# Designing a minibinder against a FeoA-like domain

The target is the ferrous iron transporter FeoA-like domain-containing protein from Pseudomonadota.

Target sequence: MTVLTFSNDMAPVPESISPKAAAQPLLDLPKHTIAYVEEVIANPAFGLQDNLVSRRLHDLGFLPNTAIKIVAKGLFGRPPFAIQLAGGAQFSLRRDELAKIKCRRV

Starting binder sequence: GILAEYKLKGLTQEQAEEVMLQKVDEAFSDDPIGIPAIFMSAKGLEEIRKMRQKYPDILAILDSDPKKRTAILRIYTQ

Computed backbone of the complex, before any changes:
């Protein structure tokens, strides 16, 4: 019985969900900053092969709540970047792959 | 390893890492949809060379053979 739920327009807004550190692409993360993978998102730059790239990233361990950081950047701070996941494994990712990995900073 | 060799040639740690990233990217330049990940360790380029000798069609295997794809990706994460 939830007849009175419509009368509660004054119900509290779920302020505890207000994101103070919005997820951002791994591409934009500073070097040596610890973050957590939020999700792997689509990137139109890969076109029809986008799902293959997402699968490769998932297979490598880029999964929700995995700790992640950038440990090296290319010349002039440009991709590819060396990425370390929890457990110590390191990967080289290009710009368009980095843009697919959304992270939440600590 | 290769990073140690670059540092003996006078490169800083950052310069050695930049060169290593460039060499890894070049080793997979024929994969336009992504770089298979490699440990950024002293053995990184040698591991890539060994993997490509063992699996000459490595990119096709990654796309088409689930058992070999899993085995190859696990080697890359070591």
């Amino acid at each position: 019985m939830t007849v009175l739920t419509f009368s509660n327009d004054m119900a509290p807004v779920p302020e505890s969900i207000s994101p103070k550190a919005a997820a951002q692409p791994l591409l934009d993360l500073p070097k040596h900053t610890i973050a957590y993978v939020e999700e792997v998102i689509a990137n139109p730059a890969f076109g029809l092969q986008d799902n293959l790239v997402s699968r490769r990233l998932h297979d490598l361990g880029f999964l929700p709540n995995t700790a992640i950081k950038i440990v090296a950047k290319g010349l002039f701070g440009r991709p590819p970047f060396a990425i370390q996941l929890a457990g110590g494994a390191q990967f080289s990712l290009r710009r368009d792959e980095l843009a697919k990995i959304k992270c939440r900073r600590v | 390893g290769i990073l140690a060799e670059y540092k003996l040639k006078g490169l800083t740690q950052e310069q050695a890492e930049e060169v290593m990233l460039q060499k890894v990217d070049e080793a997979f330049s024929d994969d336009p949809i992504g770089i298979p990940a490699i440990f950024m360790s002293a053995k990184g380029l040698e591991e890539i060379r060994k993997m490509r000798q063992k699996y000459p069609d490595i990119l096709a295997i990654l796309d088409s053979d689930p058992k070999k794809r899993t085995a190859i990706l696990r080697i890359y994460t070591q």

All structures and binding effects described here are predicted by computation, and none is measured in a laboratory.

1. Is predicted binding to the target diminished in the E17R/D31G/L62K variant? Yes, so the starting design remains the template, the best design so far. In it, binder E17 rests against target A72, D31 forms a backbone hydrogen bond with target R94, and L62 makes no lasting contact. The variant is considerably more positive in charge, but it cannot be placed reliably on the target, and no single mutation can be blamed.

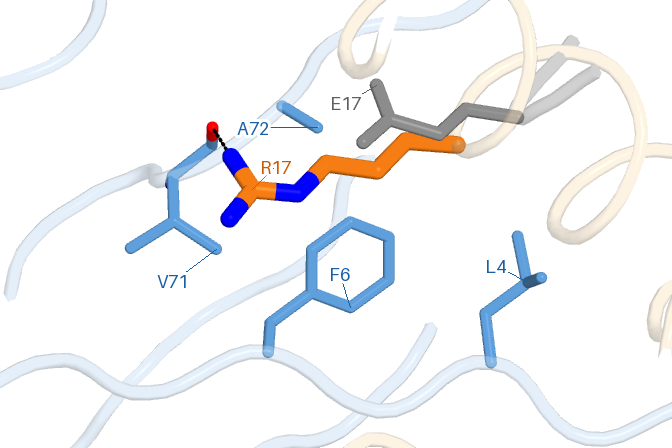
Binder mutation E17R, with the old side chain in gray, the new one in orange, and target L4, F6, V71 and A72 in blue. Here and below, any dashes link polar atoms that lie close in one sampled model; the text counts only contacts that most of the models share.

2. Would swapping the template for the D31T variant improve our hit against the target? No, the prediction is a setback. Binder D31 sits in a loop and bonds to target R94, whereas the threonine variant finds no clear binding position. A neutral, branched side chain may disturb the loop's shape or remove a useful negative charge near the arginine.

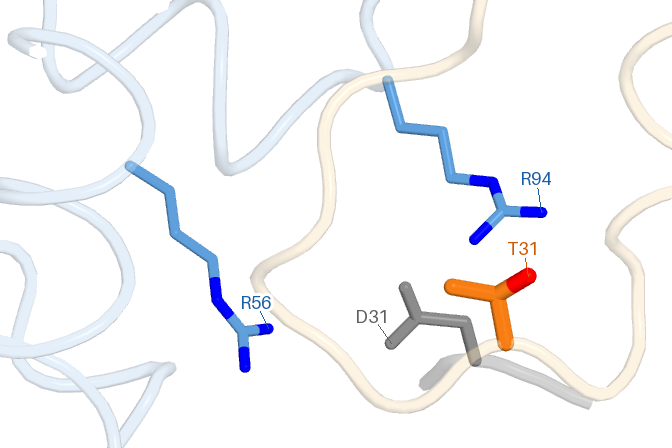
Binder mutation D31T with target R56 and R94.

3. Could L21W/M40S/R69N give the binder a tighter hold on the target? No, the modelled hold is looser, with no trustworthy docking. In the template, L21 on the first helix nestles among target A72, K73, P80, F81 and A82, while M40 leans on target A82 and Q90. Binder R69 has no regular partner. Tryptophan may crowd the leucine's site, though its effect is not isolated.

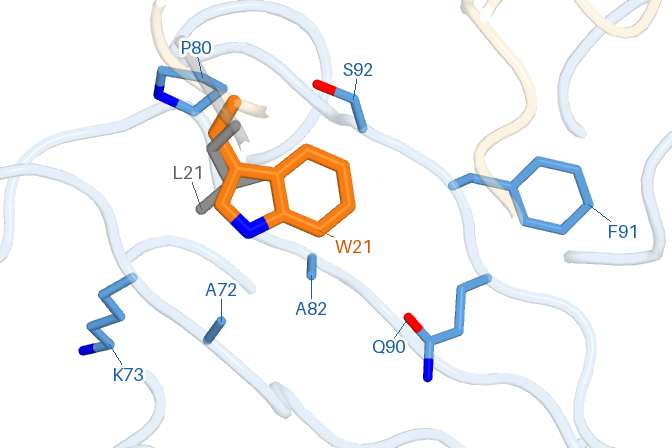
Binder mutation L21W with target residues including A72, K73, P80 and A82.

4. Does A60G strengthen the binding of the binder to the target? Yes, predicted binding is stronger, and this variant becomes the template. Position 60 lies on the binder's third strand, where neither alanine nor glycine consistently touches the target. Glycine gives a backbone more freedom, but the contacts do not explain the gain.

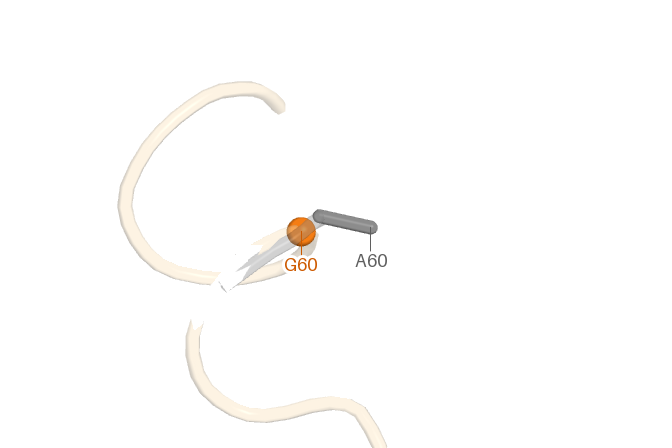
Binder mutation A60G, with no target residue near enough to draw.

5. Is computed binding diminished in the L21V/I33A/L73H variant? Yes, greatly, and no dependable complex emerges. In the template, L21 fills its patch around target A72 and F81, and I33 in the loop lies against target Q49, L52, V53 and R56. Binder L73 lacks a stable contact. Shortening two hydrophobic side chains plausibly leaves both patches poorly filled, although the histidine could also affect the binder's fold.

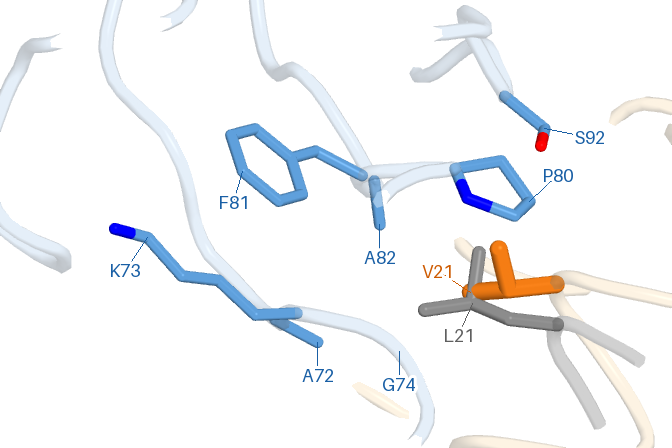
Binder mutation L21V with target residues including A72, K73, P80, F81 and A82.

6. Would replacing the template with the E17I/D25N/I33L variant improve our hit? No, it is a large predicted setback, and the binder's placement becomes uncertain. Beforehand, binder E17 meets target A72, I33 meets the target helix around V53, and D25 touches target P80 while forming a salt bridge with R94. Asparagine is about the size of aspartate but lacks the charge for that bridge, which makes D25N a reasonable suspect.

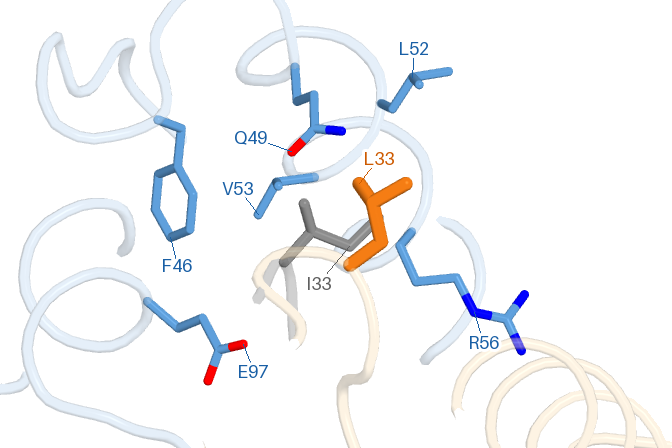
Binder mutation I33L with target residues including Q49, L52, V53 and R56.

7. Could A4K/P36Y/R69G give the binder a tighter hold? Yes, the predicted hold is far tighter, and all three mutations enter the template. On the binder's second strand, P36 only grazes target F91 and S92. Y36 pairs its backbone with target S92, lies against S92 and R94, and hydrogen bonds to R94. The binder also shifts: G34 gains a backbone pairing with target R94 and I35 settles against target E97, while I33 leaves target Q49 and R56. Tyrosine supplies the backbone NH that proline lacks, a likely reason for the better pairing. Binder positions 4 and 69 have no lasting contact before or after, but may still contribute.

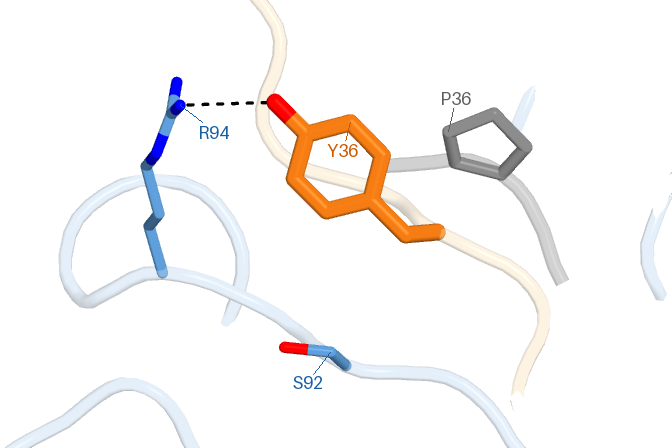
Binder mutation P36Y with target S92 and R94.

8. Does I33H/Y36T/F39A strengthen binding? No, computed binding gets much weaker. Binder H33 keeps target V53 but loses L52. Binder T36 retains the backbone pairing with target S92 but none of tyrosine's other contacts, and position 39 skims target Q90 either way. Elsewhere, some contacts appear, but binder G34, I38 and M40 each lose one. Retaining the S92 pairing therefore seems insufficient when the packing around it changes.

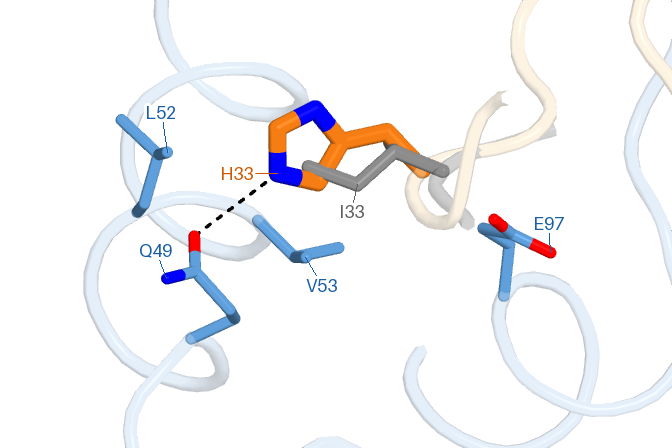
Binder mutation I33H with target Q49, L52, V53 and E97.

9. Is predicted binding diminished in the I33E variant? Yes, sharply. Isoleucine covers target L52 and V53, whereas glutamate touches Q49 instead. Binder P32 and I35 pick up contacts, but D25 loses its salt bridge to target R94, and G34 loses its bonds to target R94 and E97. This lone mutation suggests that a negative charge suits the hydrophobic patch poorly, and that the disruption spreads through the loop.

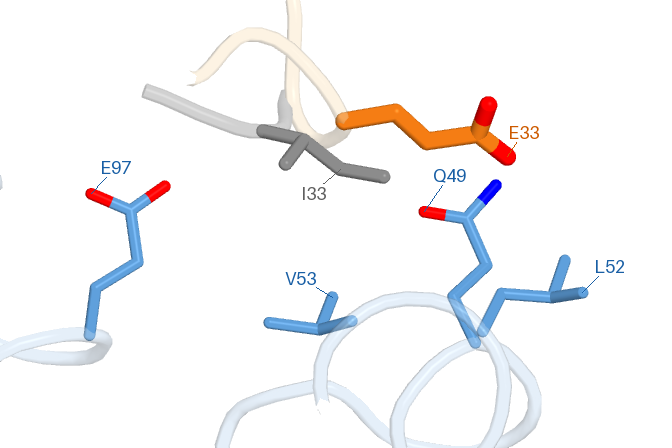
Binder mutation I33E with target Q49, L52, V53 and E97.

10. Would trading the template for the G34S variant improve our hit? No, it is a computed setback. Serine touches target R94 and keeps the backbone bond to target E97, but glycine's backbone pairing with R94 disappears, as does the packing of binder Y36 against that arginine. Having no side chain, glycine probably permits a turn or a close approach that serine hinders.

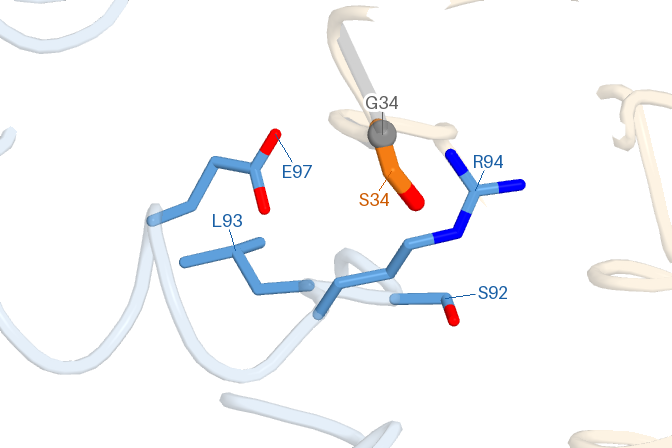
Binder mutation G34S with target S92, L93, R94 and E97.

11. Could I33L/A37I/A71S tighten the binder's hold? No, the modelled hold stays similar, and the template is kept. Binder L33 covers target L52 and V53 as isoleucine does, I37 meets target F91 as alanine does, and position 71 still has no steady partner. Binder M40 stops packing against target Q90. Leucine appears acceptable at position 33 here, which hints that the other mutations drive the loss in round 6, although the template differs.

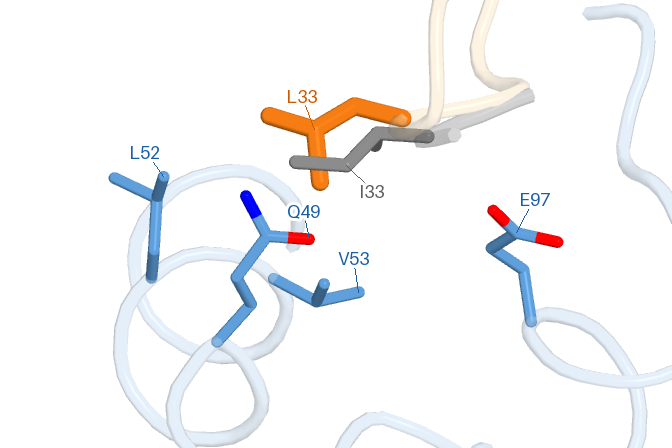
Binder mutation I33L with target Q49, L52, V53 and E97.

12. Does P32E strengthen binding to the target? No, predicted binding is far weaker, and the variant has no convincing bound arrangement. Binder P32 merely brushes target F46, Q49, R94 and E97, so lost packing explains little. Proline's rigidity may hold the loop in shape, or the new glutamate may be repelled by target E97.

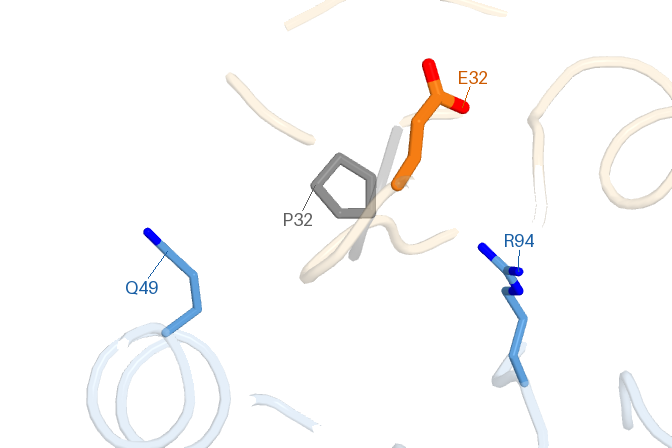
Binder mutation P32E with target Q49 and R94.

13. Is modelled binding diminished in the L21S/Y36V/M40F variant? Yes, severely. Binder S21 exchanges leucine's broad packing for hydrogen bonds to target S92. Binder V36 loses tyrosine's bonds and only skirts target Q90, F91 and S92, while F40 touches target Q90 without methionine's A82 contact or backbone bond. Binder E14 and E17 find new partners, which suggests that the helix moves once its hydrophobic anchor is gone.

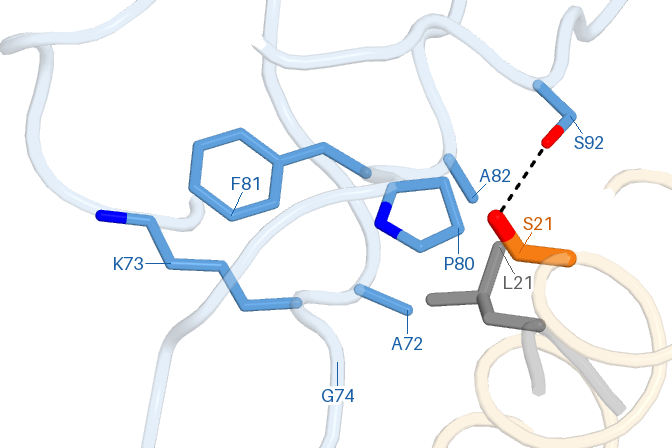
Binder mutation L21S with target residues including A72, P80, F81, A82 and S92.

14. Would swapping the template for the D25P variant improve our hit? No, the prediction is a major setback, with no reliable placement. Binder D25 rests on target P80 and pairs its charge with target R94. Proline cannot form that salt bridge and also tends to break helices, so either effect could account for the loss.

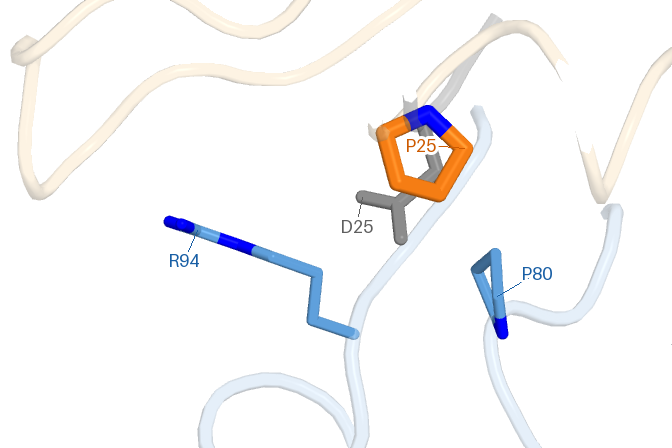
Binder mutation D25P with target P80 and R94.

15. Could M40N give the binder a tighter hold? No, the expected hold is much looser. Methionine lies against target A82 and Q90 and has a backbone bond to Q90, which asparagine scarcely reaches. Binder I33 also loses target L52, and Y36 loses its packing on target S92 and its hydrogen bond to R94. A short polar side chain in this loop seems to unsettle the wider interface.

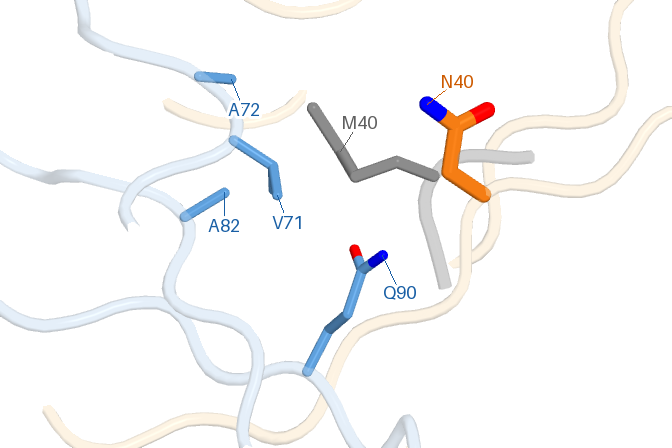
Binder mutation M40N with target V71, A72, A82 and Q90.

16. Does F39E/M40P/L45D strengthen binding? Yes, predicted binding improves, and the variant becomes the template. Binder E39 skims target Q90 as phenylalanine does, and position 45 on the second helix has no stable contact in either form. Binder P40 rests on target Q90 but gives up the A82 contact and the backbone bond, and Y36 loses packing while keeping its hydrogen bonds. These contacts do not account for the gain. Proline may steady the loop, or the added negative charges may help.

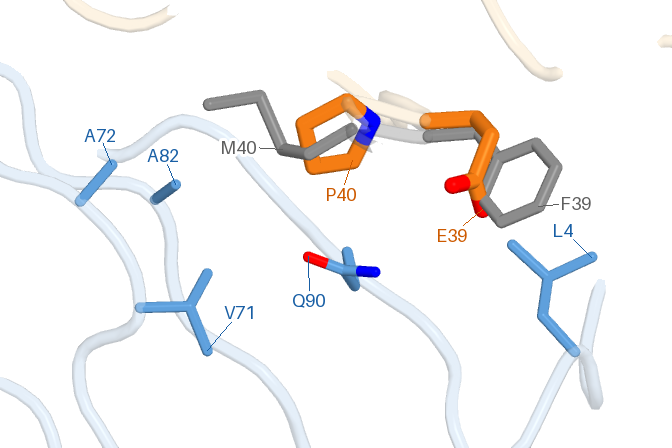
Binder mutations M40P and F39E with target L4, V71, A72, A82 and Q90.

The best design overall is the round 16 variant, which carries A4K/P36Y/F39E/M40P/L45D/A60G/R69G and is predicted to bind far better than the starting design.

Final binder sequence: GILKEYKLKGLTQEQAEEVMLQKVDEAFSDDPIGIYAIEPSAKGDEEIRKMRQKYPDILGILDSDPKKGTAILRIYTQ

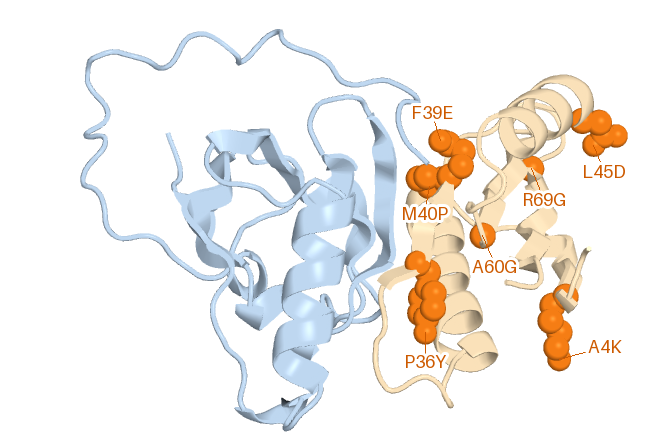
The final complex, with the target in pale blue, the binder in pale orange, and side chains that differ from the start as orange spheres.

The predictions favor a binder that pairs its backbone with the target from Q90 to R94. Binder I38 pairs with target Q90, Y36 with S92, and G34 with R94, while binder I35 lies against target R56, L57 and E97, and A37 meets F91. Glycine is preferred to serine at binder position 34. Designs with tyrosine at 36 fare better than those with proline, threonine or valine, though other mutations accompany each comparison.

The predictions also favor hydrophobic side chains on two target patches: leucine at binder position 21 for the site around A72 and F81, and isoleucine or leucine at 33 for L52 and V53. Target R94 is best served by keeping binder D25 for the salt bridge, along with D31 and P32 in the loop. Binder position 40 accepts methionine, or proline in the company of F39E/L45D.

The changes to avoid, by these predictions, are resizing L21, removing the charge of D25 or putting proline there, placing glutamate at 32 or 33, and putting a short polar residue at 40. Positions outside the interface also deserve attention, since A60G improves predicted binding without any lasting contact with the target.